Researcher: A phenylalanine near the end of a helix stands out in this site, beside a strand that a binder can pair with. The target is a Roadblock/LAMTOR2 domain-containing protein from Nitrososphaera, possibly just one domain of it.

Target sequence: MKYDQLCAELAGLEESIVATFVLSDKVAGMHVKMNVPKIKEEDAQLLADQTATVIGITRTNERLFGKVGFLLVHHEFVDGIFFPVDDDITVLIGLVQPYDQAKVVEKVCKKIGSAFPQ

Starting minibinder, 68 residues: DEVVYEFEYGGRTYVSTWDGDRNVKIKVYREDGSFAFSIQIDIKAKSREQARLFAKSFAEQLAEVLER

Modelled complex:
């Protein structure tokens, strides 16, 4: 996909990153690290529902409250961080604990800034 | 962190807090009281009331979507 190389580079920023996605009206890029635990079908459906929810609410809230820097969705075993890049593109980073949130956010934002100038 | 908004909907409990700075957090609990998930949001809230209004808007939209 168009952004598969970017997703691979994002996944390489930290060992704690287990999957990365570039999302538009469809999945525009993806990288899943090898040996990532298989996600059960029930959990995969929940993740898909939460992803659609977070993206939709983010777009609505941008109208009311301005741009959101990122959203971190915390589950018991896996976290997702959503970076709204622009009106069309969101970057999703899947992580497992432990990780340094400030460090991950900083590295990912820097990489996004290089990949999506302006 | 200060609780700025809290409600129940569809069996779930939504507790929103503000750290006094850039972080609003929405904690979602199941009907049995167990923790389900949370969302931490990097926003530019300049006051407790602004954080409350944002948390109210976001958490209520989340609650409605989750009950569809």

How do they meet?

Modeller: The binder's fourth strand forms backbone hydrogen bonds along the target's Gly69 to His74, while its helix lies against the target helix carrying Ile57, Asn61 and that phenylalanine, Phe65. All structures and outcomes here are computed, not measured, with each design judged at its modelled interface. The best design so far serves as the template for each candidate.

Researcher: What does valine in place of the binder's Ile39 do?

Modeller: It is predicted to diminish binding. Valine still reaches the target's Leu71 and Val73 from the strand, but with one carbon fewer it probably fills the space less well.

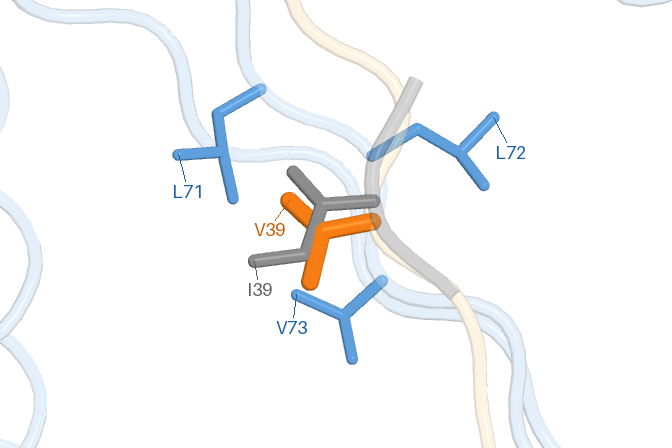
Valine (orange) in place of Ile39 (gray), with the target's Leu71, Leu72 and Val73 in blue. In every panel, a dashed line is a polar contact in that particular model; the discussion ignores those that don't recur across predictions.

Researcher: And lysine in place of Ile39?

Modeller: That is predicted to bind far worse, and no reliable complex emerges. A charge probably sits badly against the target's hydrophobic Leu71 and Val73.

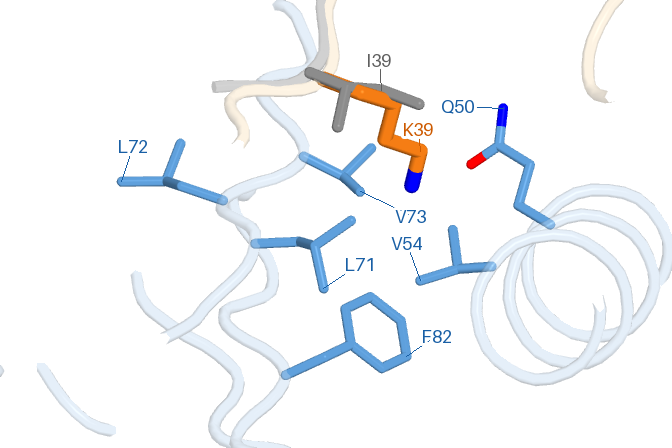
Lysine in place of Ile39, overlaid on the template's pose near target Leu71 and Val73.

Researcher: What about valine in place of Phe37 with histidine in place of Phe58?

Modeller: The candidate is a much poorer predicted binder, with no dependable placement. In the template, Phe37 rests on the target's His75, and Phe58 on its Ile57 and Leu71. Shrinking the first or making the second polar could be responsible.

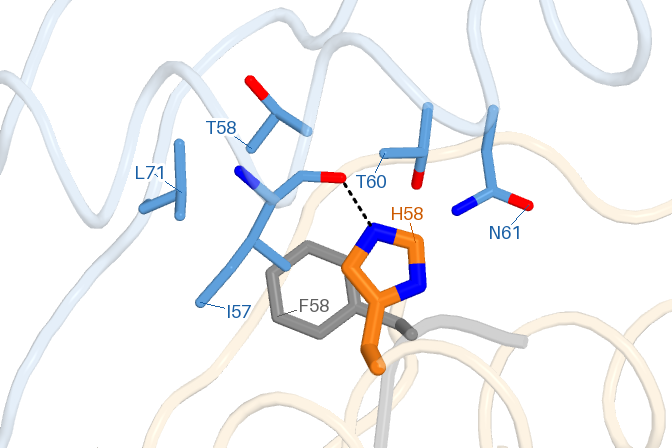
Histidine in place of Phe58, near target Ile57, Asn61 and Leu71.

Researcher: Suppose the binder's helix has tyrosine in place of Phe58 and alanine in place of Val65.

Modeller: Together they are predicted to boost binding greatly, and this becomes the template. Tyrosine keeps the contacts with the target's Ile57 and Leu71, adds packing against its Thr58 and Asn61, and hydrogen-bonds to its Thr58 and Val54 backbone. Alanine only grazes the target's Thr53, where valine rested. The new bonds are a plausible explanation, but neither substitution can take sole credit.

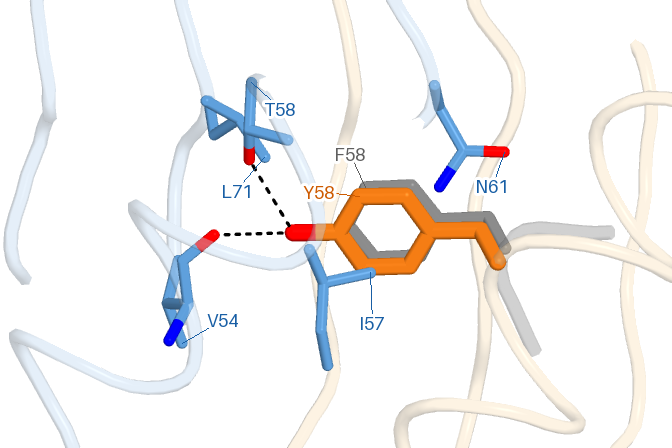
Tyrosine in place of Phe58, among target Val54, Ile57, Thr58, Asn61 and Leu71.

Researcher: Glycine in place of Ala59, in the same helix?

Modeller: It gives a better predicted binder and is carried forward. Neither residue has lasting contact with the target, so the contacts don't explain the gain.

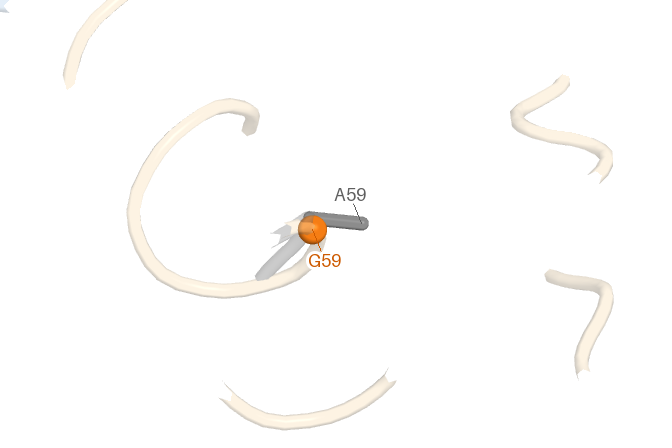
Glycine in place of Ala59, with no target residue close enough to draw.

Researcher: How does leucine in place of the binder's Tyr58 fare?

Modeller: Predicted binding is far worse, and the pose becomes uncertain. Leucine lacks both the broad ring and the hydroxyl that reaches the target's Val54 and Thr58, so hydrophobicity alone seems insufficient.

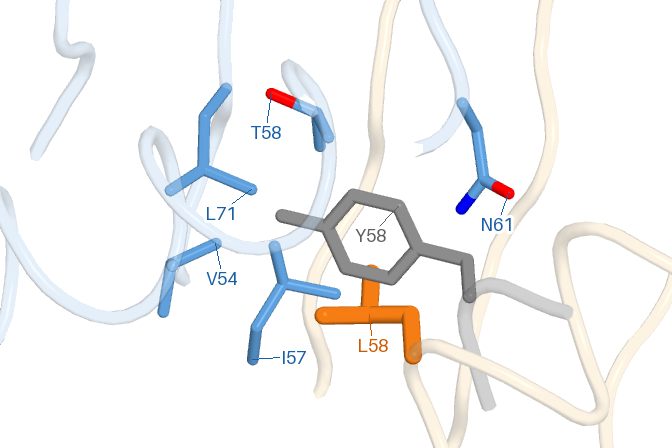
Leucine in place of Tyr58, near target Val54, Ile57, Thr58 and Leu71.

Researcher: Back on the strand, what about methionine in place of Phe37?

Modeller: This is a poorer predicted binder. Methionine still meets the target's His75, but a flexible chain may cover that ring less well than a flat aromatic does.

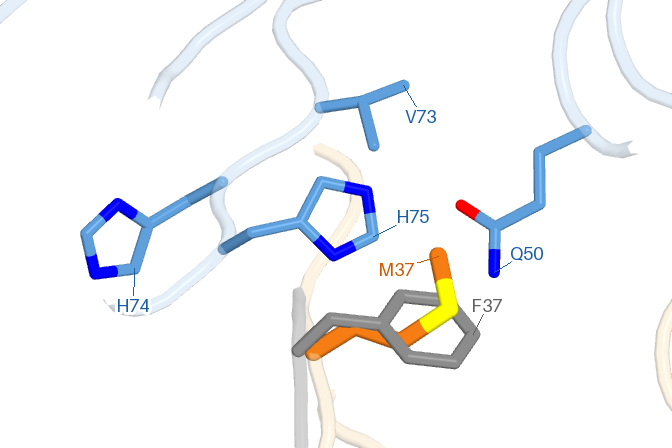
Methionine in place of Phe37, beside target Val73, His74 and His75.

Researcher: And methionine in place of Phe37 together with valine in place of Ile39?

Modeller: The pair is predicted to diminish binding sharply. Both keep their target partners, yet the binder's Tyr58 loses its hydrogen bond to the target's Val54 backbone. Altered strand packing may shift how the helix sits.

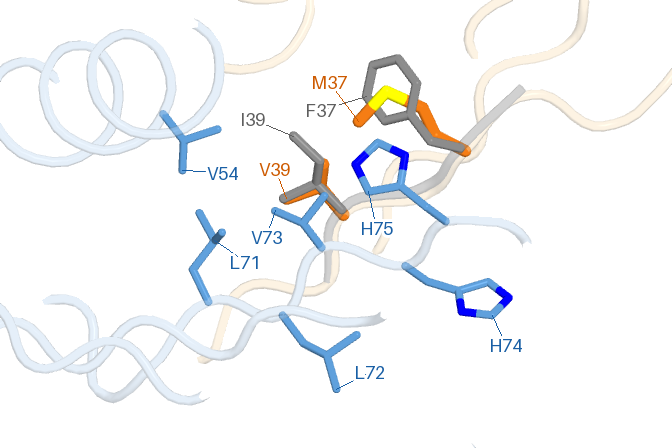
Methionine in place of Phe37 and valine in place of Ile39, near target Leu71, Val73 and His75.

Researcher: What does valine in place of Ile39 do alone in the current template?

Modeller: It is predicted to bind far worse. Valine keeps the target's Leu71 but now loses Val73, again suggesting that it is too short.

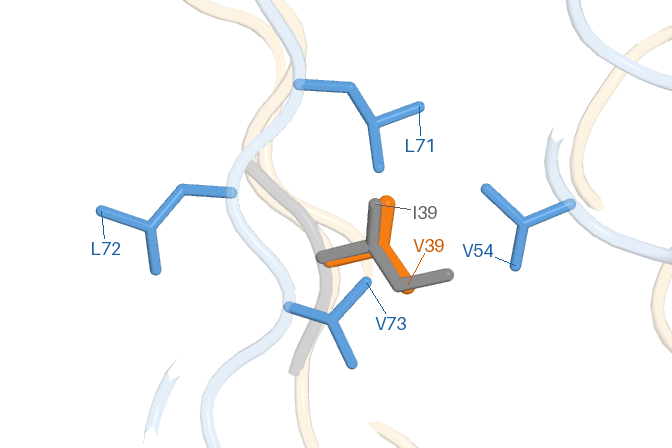
Valine in place of Ile39, near target Val54, Leu71 and Val73.

Researcher: Lysine in place of Phe54, on the binder's helix?

Modeller: A much poorer predicted binder results, without a trustworthy pose. The original ring lies against the target's Asn61 and Phe65, and a charged chain probably cannot reproduce that packing.

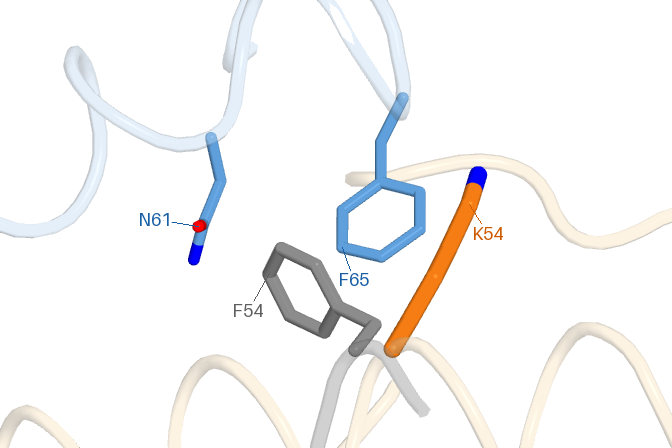
Lysine in place of Phe54, near target Asn61 and Phe65.

Researcher: Would glutamine in place of Ile39 change things?

Modeller: It is predicted to diminish binding greatly. Glutamine touches the target's Val73 but loses Leu71. The binder's Ile43 also comes off the target's Phe65, and the binder's Tyr58 loses its hydrogen bonds. Even an uncharged polar group here seems to unsettle the wider interface.

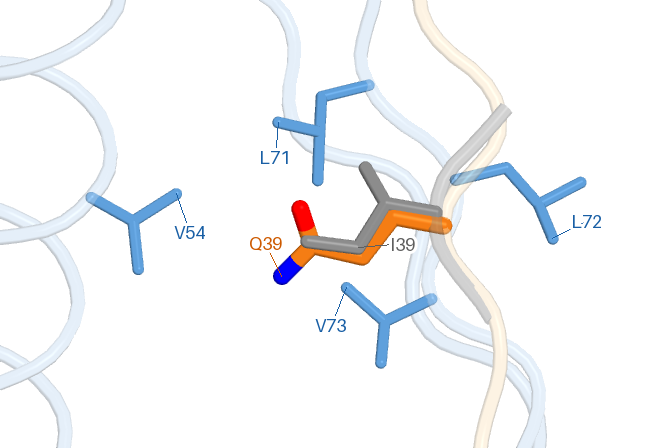
Glutamine in place of Ile39, near target Val54, Leu71 and Val73.

Researcher: What about lysine in place of the binder's Leu62?

Modeller: That candidate is predicted to bind much worse and finds no convincing position. Leucine sits against the target's Ile57, a nonpolar neighbour unlikely to accommodate a charge.

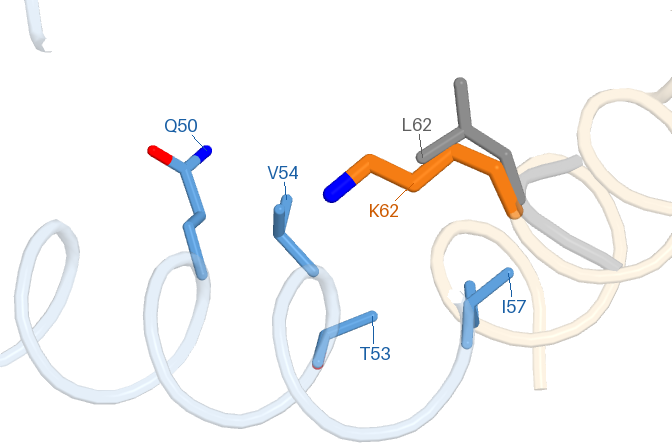
Lysine in place of Leu62, overlaid on the template's pose near target Thr53, Val54 and Ile57.

Researcher: Take methionine in place of Phe37 with phenylalanine in place of Tyr58.

Modeller: They make a poorer predicted binder. Methionine stays on the target's His75. Phenylalanine keeps the target's Ile57, Asn61 and Leu71, but loses the Thr58 contact and the hydrogen bonds. Since methionine alone also gives a poorer prediction, the hydroxyl's worth remains unclear.

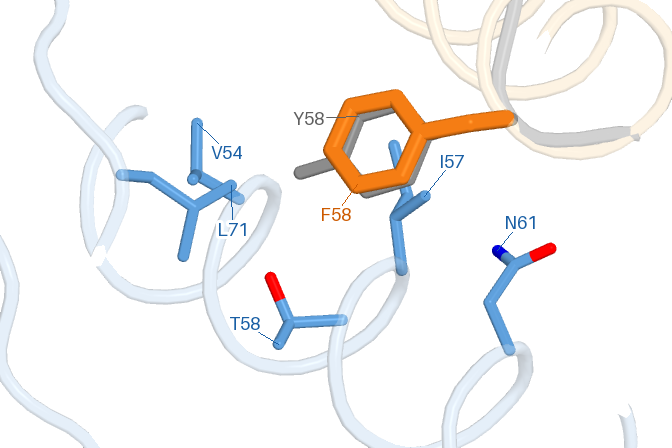
Phenylalanine in place of Tyr58, near target Val54, Ile57, Thr58 and Asn61.

Researcher: And tyrosine in place of Phe37 with threonine in place of Ser38?

Modeller: Binding is predicted to be far worse, with no reliable docking. In the template, Phe37 meets the target's His75 and the Ser38 backbone pairs with its His74. The added hydroxyl or the added branch might crowd this stretch, but their effects can't be separated.

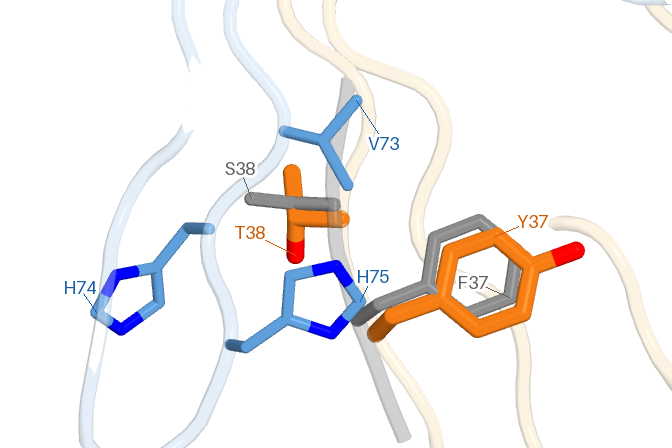
Tyrosine in place of Phe37 and threonine in place of Ser38, beside target Val73, His74 and His75.

Researcher: How about methionine in place of Phe35 and arginine in place of Phe54?

Modeller: This is a far poorer predicted binder, and its placement is doubtful. It gives up the loop ring that touches the target's His74 and the helix ring against its Asn61 and Phe65. Arginine may share lysine's difficulty at that position, though methionine could contribute.

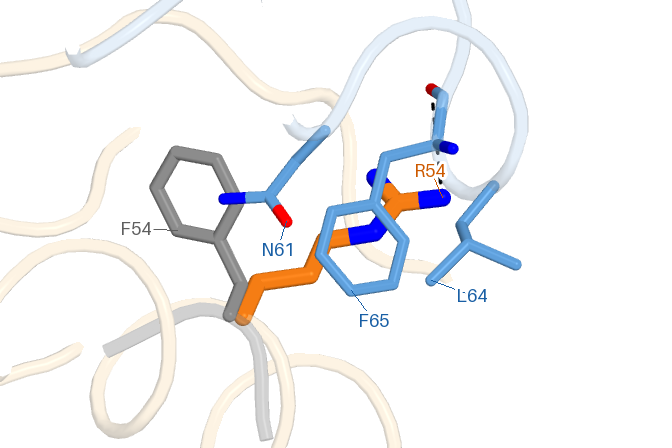
Arginine in place of Phe54, near target Asn61, Leu64 and Phe65.

Researcher: Alanine in place of the binder's Glu67?

Modeller: Predicted binding is essentially unchanged, so the template stays. Neither side chain at this helix position keeps contact with the target.

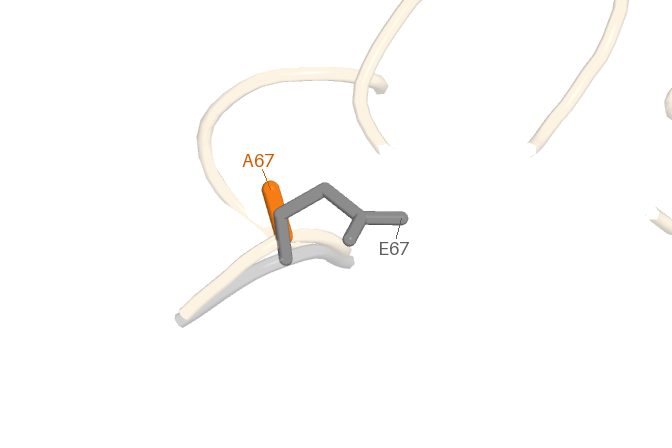
Alanine in place of Glu67, with no target residue close enough to draw.

Researcher: What happens with valine in place of the binder's Gln61?

Modeller: It is predicted to bind far worse, leaving the complex poorly defined. Glutamine lies against the target's Ile57. Valine is more hydrophobic, but it may lack the reach, and its branched shape is less suited to a helix.

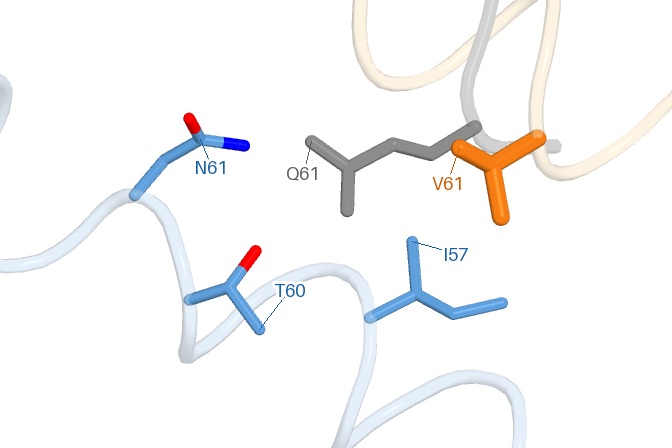
Valine in place of Gln61, near target Ile57, Thr60 and Asn61.

Researcher: Aspartate in place of Lys46, in a binder loop?

Modeller: That is predicted to boost binding, and it joins the template. Neither residue touches the target consistently. The reversed charge might act at a distance or on the loop's shape, but the contacts offer no answer.

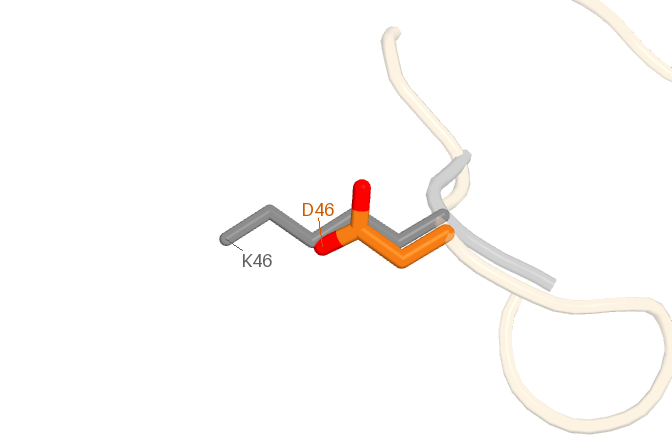
Aspartate in place of Lys46, with no target residue close enough to draw.

Researcher: And leucine in place of the binder's Phe54?

Modeller: The candidate is predicted to bind worse. Leucine keeps the target's Asn61 and Phe65 and costs less than lysine did, suggesting that a nonpolar side chain serves here and an aromatic one serves better.

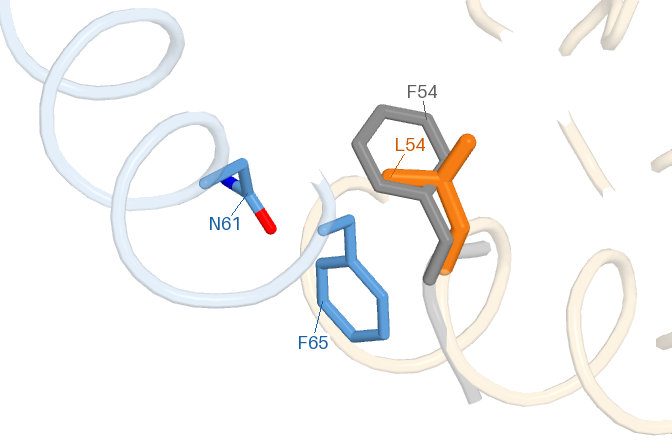
Leucine in place of Phe54, beside target Asn61 and Phe65.

Researcher: Which design comes out best overall?

Modeller: The one with aspartate in place of Lys46, tyrosine in place of Phe58, glycine in place of Ala59 and alanine in place of Val65. It is a far better predicted binder than the start, with a confidently modelled interface.

Final sequence: DEVVYEFEYGGRTYVSTWDGDRNVKIKVYREDGSFAFSIQIDIKADSREQARLFAKSYGEQLAEALER

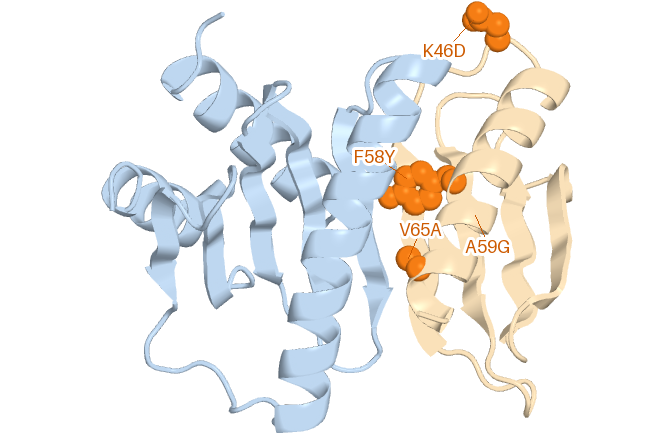
The final complex, with the target pale blue, the binder pale orange and the substituted side chains as orange spheres.

Researcher: So what does this target want from a binder?

Modeller: The predictions favor a strand whose backbone pairs with the target's Gly69, Phe70, Leu72 and His74. On that strand, they favor isoleucine at binder position 39 against the target's Leu71 and Val73, and phenylalanine at 37 against its His75.

On the binder's helix, they favor phenylalanine at 54 against the target's Phe65, and an aromatic ring at 58. Tyrosine there, introduced alongside Ala65, can hydrogen-bond to the target's Val54 backbone and Thr58. Beside the target's Ile57, binder Gln61 is preferred to valine and Leu62 to lysine. Binder Gly59 and Asp46 are favored for reasons the contacts don't reveal.

The predictions argue against lysine at binder positions 39, 54 or 62, a shorter or polar side chain at 39, and giving up the rings at 37, 54 or 58.